# Designing a minibinder against ribosomal protein L14e

A tyrosine sits in a loop of the 50S ribosomal protein L14e from Candidatus Micrarchaeota, amid a surface rich in lysine and arginine. This site was the target for a 64-residue helical minibinder. Every structure and binding effect described here was computed, and none was measured.

Target sequence: MIVEVGRVCVKKYGRDAGSRAVITKVGNDGFVTIITSKRQKERKCNTRHLEFLNEKVDIGNKELLDKTLGISKKEHPEKEQKRKGKK

Starting binder: QKKLKKIYKKILKKLKEEKAPKRIYKKLERYFKMAENEGLDEEQFQDMMEDDFYEYLDLKKKNN

Predicted complex (target, then binder):
């Protein structure tokens, strides 16, 4: 397992169990900061409670991050009028 | 601070009711100290405890 910023995981236990997660900051002593599809607020999580996937995302790209997490920004109308053009 | 202590006591009471093992009590103490020293809010403290508590429950269910 590789603990790094942008690593995609699945939360194994707790309130967000089953949700996809992305590491946004690597901490000390086995803790990382994540956001999940259910809660986009950063919070600390023990890496042993994450299942690491073979997938990375650039967290600086909000659209890719949201897509990776499976977050639909609920009809964010870009004035493109529902024409698909999003990733 | 005061809210954090209330949450701590509530969790401790729940651990006693569930007869949780000493290992879970030690995690409660460690996370409480992290919350006091690093300024973690109550939600963060609760999340960390729930992660460990549900892990324990899952393992317990498997052994039954």
């Amino acid at each position: 397992m590789i603990v790094e910023v942008g690593r995609v995981c699945v939360k194994k236990y707790g309130r967000d169990a089953g949700s996809r997660a992305v590491i946004t900051k690597v901490g000390n002593d086995g803790f990382v900061t994540i956001i999940t599809s259910k809660r986009q607020k950063e919070r600390k999580c023990n890496t042993r409670h994450l299942e690491f996937l073979n997938e990375k995302v650039d967290i600086g790209n909000k659209e890719l991050l949201d897509k990776t997490l499976g977050i639909s920004k609920k009809e964010h109308p870009e004035k493109e009028q529902k024409r698909k053009g999003k990733k | 601070q005061k809210k954090l202590k209330k949450i701590y006591k509530k969790i401790l009471k729940k651990l006693k009711e569930e007869k949780a093992p000493k290992r879970i009590y030690k995690k409660l103490e460690r996370y409480f100290k992290m919350a006091e020293n690093e300024g973690l809010d109550e939600e963060q403290f609760q999340d960390m405890m729930e992660d460990d508590f549900y892990e324990y429950l899952d393992l317990k269910k498997k052994n039954n």

In the starting model, the binder's third helix lay across the site. Its Glu43, Asp47, Asp51 and Glu55 formed salt bridges with the target's Arg39, Arg43, Lys11 and Arg48, while its Asp58 rested against the loop tyrosine, Tyr13. The binder's Tyr31 and Met48 met the target's Phe31. Each variant was built on, and compared with, the best design so far.

## The third helix and the Tyr13 loop

The first variant, D58Y, was predicted to bind much worse. Asp58 had packed against the target's Tyr13, but with tyrosine in its place no reliable complex emerged. Aromatic rings often pair well, yet this position may lack room for one.

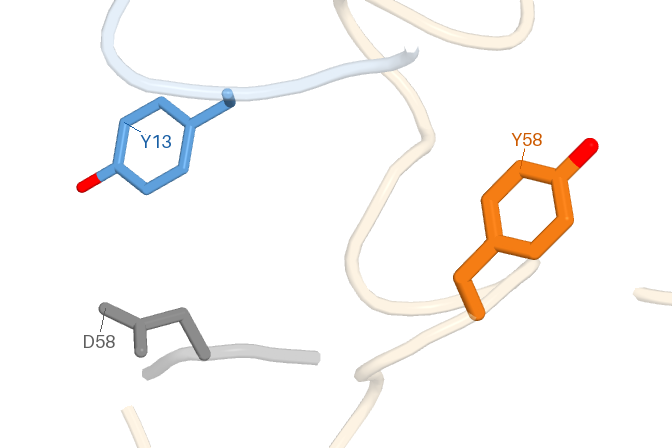
D58Y laid onto the earlier pose beside Tyr13, with the old side chain gray, the new one orange and target residues blue. Here and below, any dashes link polar atoms that lie close in one sampled model; only those that persist from model to model count as bonds in the text.

D47G+E55R was predicted to bind worse. Asp47 had paired with the target's Arg39 and Arg43, and Glu55 with its Arg48, also hydrogen bonding to His49. The variant's placement was uncertain. Glycine removes a charge and tends to loosen a helix, while arginine could repel Arg48, so either mutation might have been responsible.

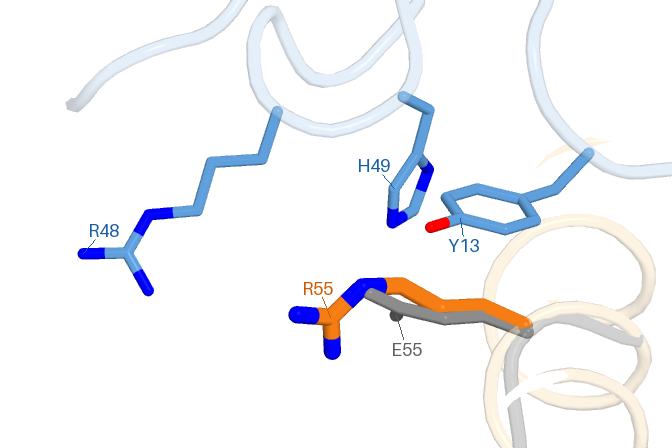
E55R with the target's Tyr13, Arg48 and His49.

For E43K+D51L+E55K+D58E, predicted binding was much worse. The first three mutations removed the acidic partners of the target's Arg39, Lys11 and Arg48, and the last lengthened the side chain beside Tyr13. No dependable pose was found, plausibly because lysines now faced a positive surface.

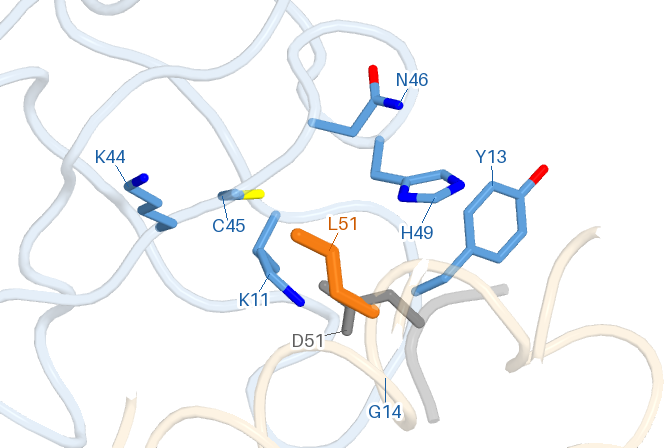
D51L laid onto the earlier pose, near the target's Lys11, Tyr13 and His49.

Q1S+I11M+Q44N+D52E was predicted to bind better, and all four mutations were carried forward. Binder positions 1 and 11 made no steady target contact. Asn44 preserved glutamine's packing on the target's Arg43 and Lys44 and its hydrogen bond to the Lys44 backbone. The longer Glu52 packed against the target's His49, which aspartate had only grazed.

Elsewhere, the binder's Met34 and Met48 gained contact with Lys44, its Tyr31 hydrogen bonded to the target's Asn46, and its Tyr54 left the target's Gly14. The benefit could not be assigned to one mutation.

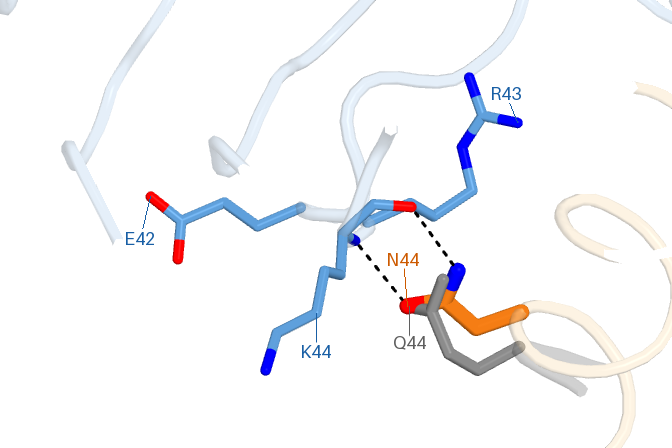
Q44N with the target's Glu42, Arg43 and Lys44.

With Q46R+E55L, the design was expected to bind much worse. Gln46 had brushed the target's Arg15, whereas arginine found no steady partner. Leu55 still touched Tyr13 but gave up glutamate's bonds to Arg48 and His49. Although the binder's Glu52 picked up a hydrogen bond to His49, its Tyr54 and Asp58 lost contact with Tyr13, suggesting that this end of the helix had loosened.

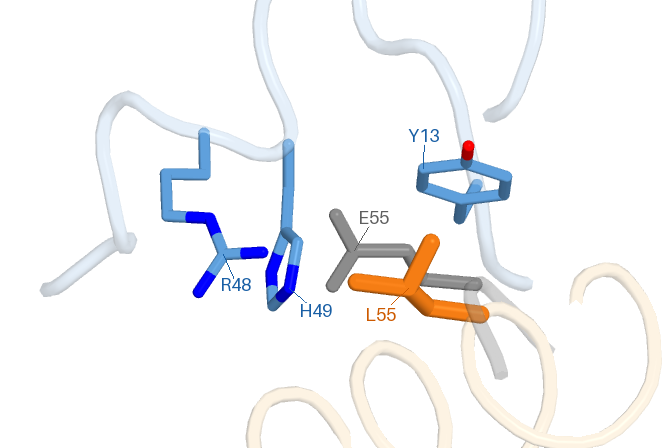
E55L with the target's Tyr13, Arg48 and His49.

N44Q+Q46D+E52H+Y54W was also predicted to bind much worse. It altered the binder residues facing the target's Lys44, Arg15, His49 and Tyr13, respectively, and yielded no trustworthy pose. Gln44 had worked in the starting model, so the other mutations seemed likelier causes, though none was isolated.

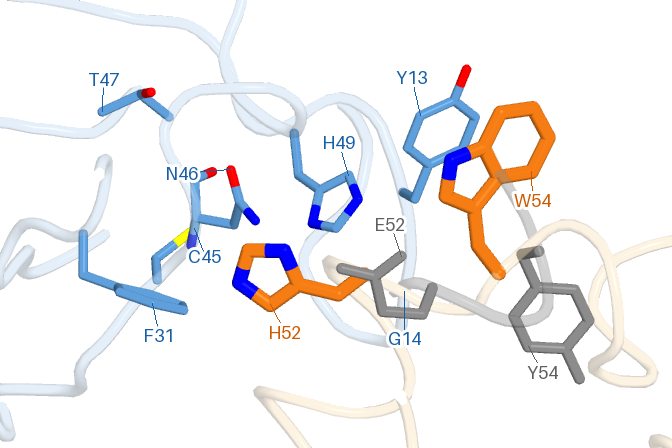
E52H+Y54W laid onto the earlier pose, near the target's Tyr13, Gly14 and His49.

## The first helix and the flanks of the site

The single mutation K2F was predicted to bind better and was retained. Neither lysine nor phenylalanine at this first-helix position touched the target steadily, so contacts did not explain the gain. Removing a positive charge might suit a basic partner, but that remained conjecture.

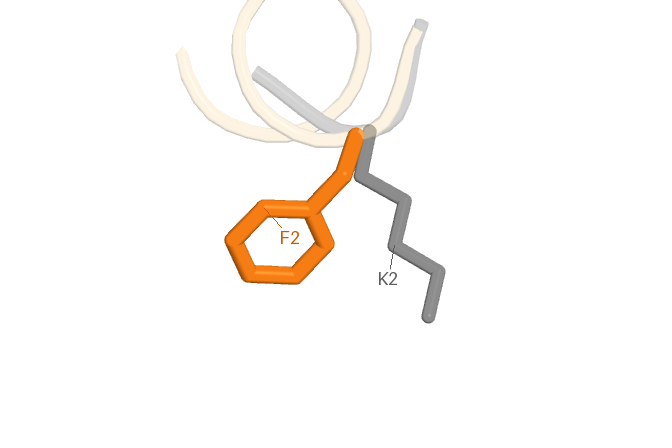
K2F, with no target residue close enough to be drawn.

D41M+E50F made predicted binding much worse. Asp41, in the loop before the third helix, had formed a salt bridge with the target's Lys41, and methionine made no lasting contact. Phe50 packed on the target's Arg15, which glutamate had scarcely reached, and the binder's Gln46 joined it. However, the binder's Tyr31 and Met34 lost their packing on Phe31 and Lys44, respectively. The new contacts apparently could not repay these losses.

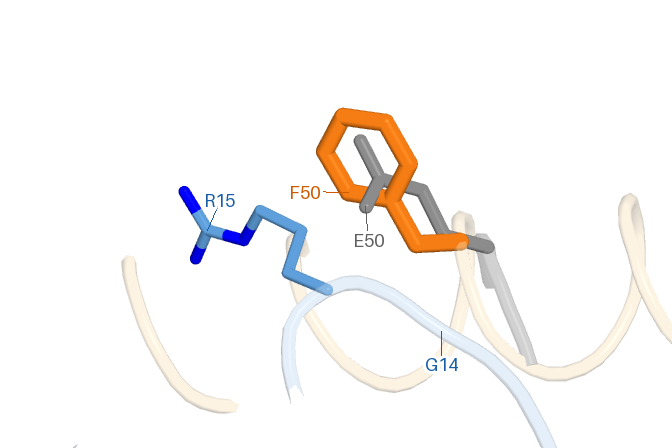
E50F with the target's Gly14 and Arg15.

The L40T+E43W variant was computed to bind much worse. Thr40 packed on the target's Lys44, where leucine had made only light contact. By this stage Glu43 was pairing with the target's Arg15, Arg39, Lys41 and Arg43, and tryptophan merely lay against Arg39 and Arg43. The binder's Asp47 gained a salt bridge to Lys11, while its Asp58 lost a hydrogen bond to Tyr13. A neutral ring was probably a poor substitute for a carboxylate among so many positive charges.

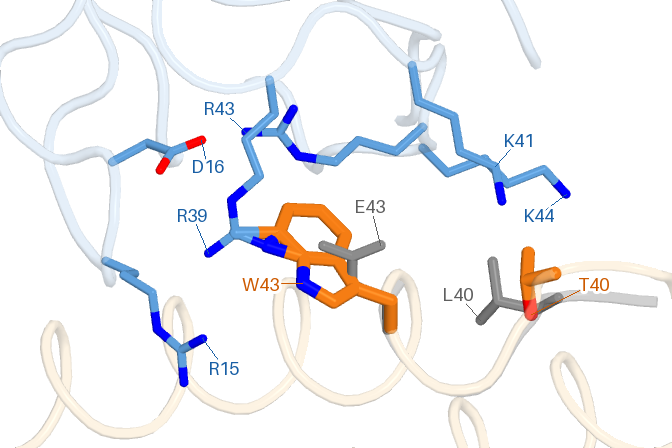
L40T+E43W with the target's Arg15, Arg39, Lys41, Arg43 and Lys44.

## Beside the target's aromatic rings

Y54E left predicted binding essentially unchanged and was not adopted. Like tyrosine, glutamate packed against the target's Tyr13, and it added a hydrogen bond to the Gly14 backbone. The binder's Asp51 also came to touch Tyr13. Position 54 thus seemed not to require a ring.

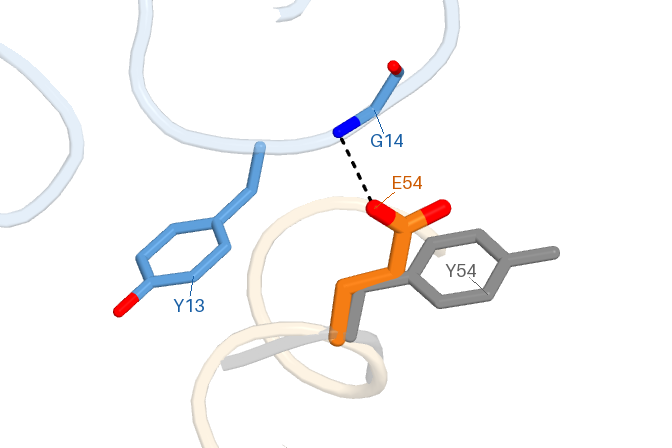
Y54E with the target's Tyr13 and Gly14.

Y31N was predicted to bind better, and it entered the best design so far. Tyrosine on the second helix had packed against the target's Phe31, which the smaller asparagine hardly reached. The contacts offered no explanation for the improvement, but they suggested that this aromatic pairing was dispensable.

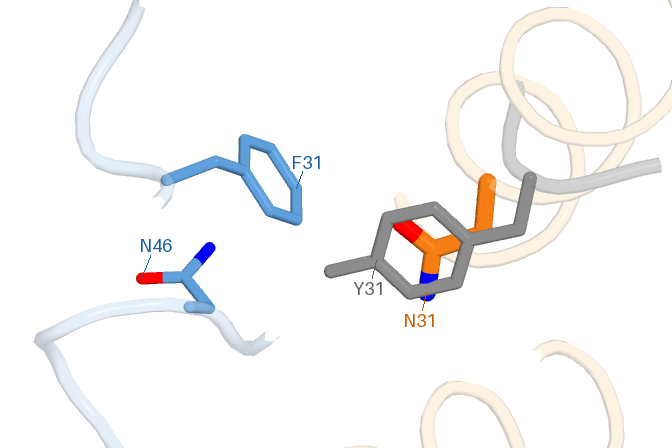
Y31N with the target's Phe31 and Asn46.

## Charged positions along the interface

Predicted binding became much worse with L40R+E43R. Leu40 had by now settled against the target's Lys44, and arginine lost that contact. At binder position 43, salt bridges to the target's Arg15, Arg39 and Lys41 gave way to a positive charge close to Arg39, a likely source of repulsion. The hydrogen bond from the binder's Asp58 to Tyr13 also disappeared.

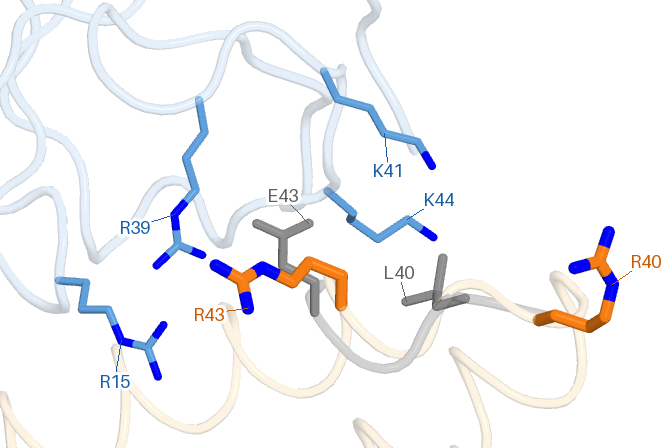
L40R+E43R with the target's Arg15, Arg39, Lys41 and Lys44.

E43Y+E52H was expected to bind much worse. Tyr43 rested on the target's Arg39 without replacing glutamate's salt bridges. Glu52 had been pairing with the target's Arg48 and packing on His49, whereas histidine kept only a glancing contact with His49. The binder's Asp47 also came near the target's like-charged Asp16. Lost charge pairing at both mutated positions was a plausible cause.

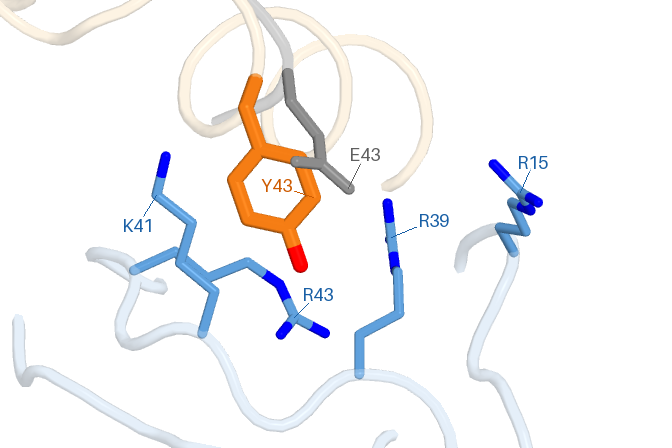
E43Y with the target's Arg15, Arg39, Lys41 and Arg43.

The combination D41E+E50R+E55D+D58T was predicted to bind much worse. It lengthened the acid facing the target's Lys41, reversed a charge near Arg15, shortened the acid serving Arg48 and His49, and replaced the aspartate bonded to Tyr13. The complex could not be modelled with confidence, leaving the individual effects unresolved.

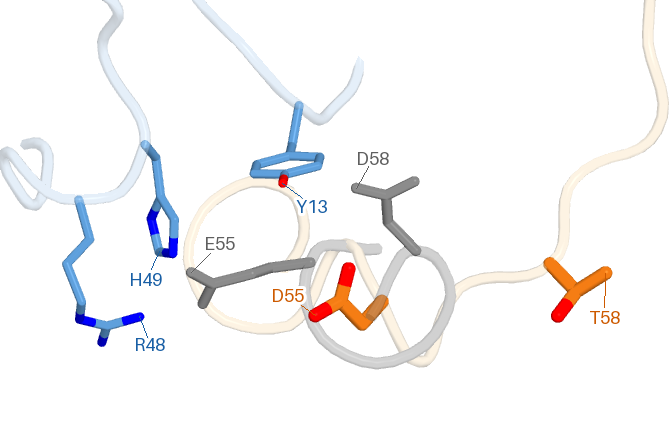
E55D+D58T laid onto the earlier pose, with the target's Tyr13, Arg48 and His49.

For K27R+R30M+E43D+E52Q, computed binding was again much worse. Arg27, like lysine before it, sat near the target's positive Arg48. Met30 lost arginine's salt bridge and backbone hydrogen bond to the target's Asp29. Asp43 still paired with Arg15 and Arg39, adding a backbone hydrogen bond to Arg15, but no longer reached Lys41. Gln52 lost the Arg48 salt bridge and most contact with His49. Side-chain reach and charge may both have mattered.

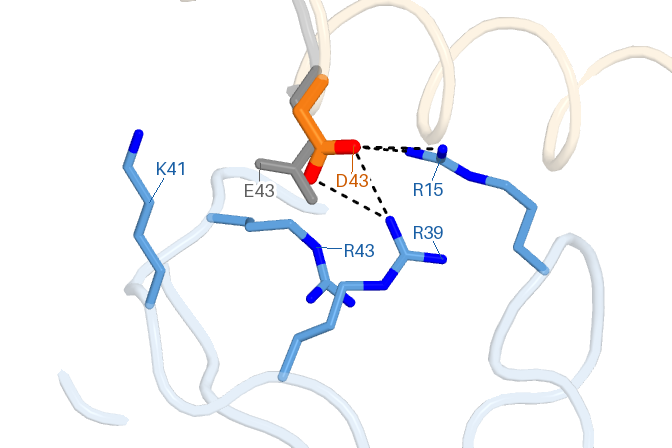
E43D with the target's Arg15, Arg39, Lys41 and Arg43.

## The scaffold and the patch around Lys44

I24L+N64Q was predicted to bind better, and both mutations were kept. Position 24 in the second helix and position 64 at the binder's end had no steady target contact before or after. Leucine favors helices more than isoleucine does, but the interface itself revealed no cause.

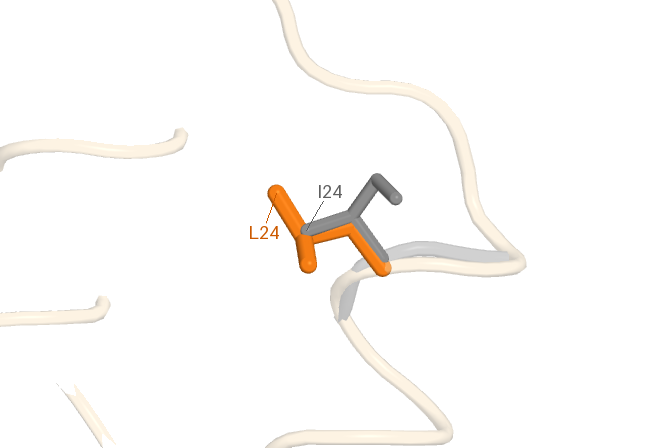
I24L, with no target residue close enough to be drawn.

With L40F, the binder was predicted to bind much worse. Phenylalanine packed on the target's Lys44 as leucine had, and the binder's Asp47 even gained a salt bridge to Arg15. These contacts did not account for the loss, although the ring may have fitted poorly in the binder's loop.

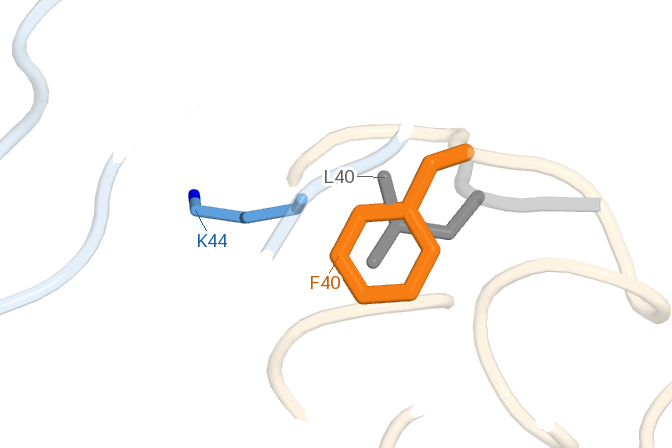
L40F with the target's Lys44.

M48Q was computed to bind much worse. Methionine had packed against the target's Phe31 and Lys44, while glutamine only skimmed them. The binder's Met34 also lost Phe31, and its Glu38 and Leu40 lost their salt bridge and packing, respectively, with Lys44. Because glutamine is similar in size but polar, methionine's hydrophobicity probably held this patch together.

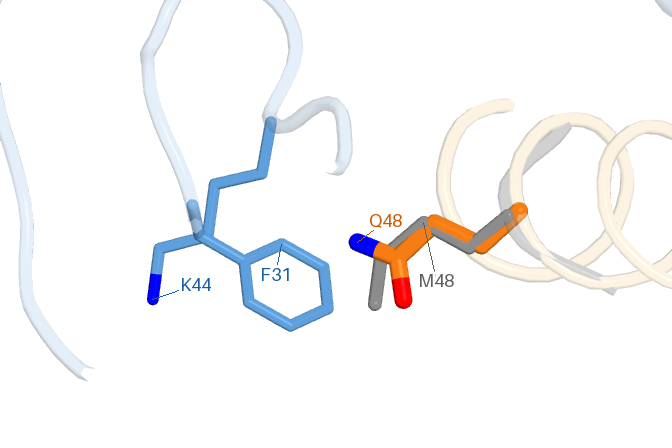
M48Q with the target's Phe31 and Lys44.

## What the target wants from a binder

The best design overall carried Q1S+K2F+I11M+I24L+Y31N+Q44N+D52E+N64Q. It had a confidently modelled interface and was predicted to bind much better than the start.

Final binder: SFKLKKIYKKMLKKLKEEKAPKRLYKKLERNFKMAENEGLDEENFQDMMEDEFYEYLDLKKKNQ

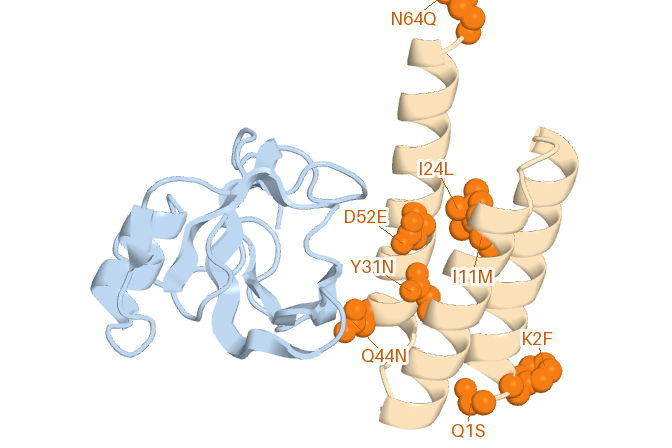
The final complex, with the target pale blue, the binder pale orange and side chains that differ from the start as orange spheres.

The predictions favored an acidic binder face. Asp41, Glu43 and Asp47 served the target's cluster of Arg15, Arg39, Lys41 and Arg43. Asp51 paired with the target's Lys11, and Glu52 and Glu55 with its Arg48 and His49. Every variant that replaced Glu43 or Glu55, even with aspartate, fared worse, although each carried other mutations too.

Beside these charges, the models favored flexible, nonpolar side chains: the binder's Met34 and Met48 against the target's Phe31 and Lys44, and its Leu40 against Lys44. That lysine also paired with the binder's Glu38 and offered its backbone to Asn44. At the target's Tyr13, a small aspartate suited binder position 58, while position 54 accepted tyrosine or glutamate.

The predictions argued against positive charges on the acidic face, a polar glutamine at binder position 48, and aromatic rings at positions 40 and 58. They also favored some changes that added no contact, so the scaffold deserved attention alongside the interface.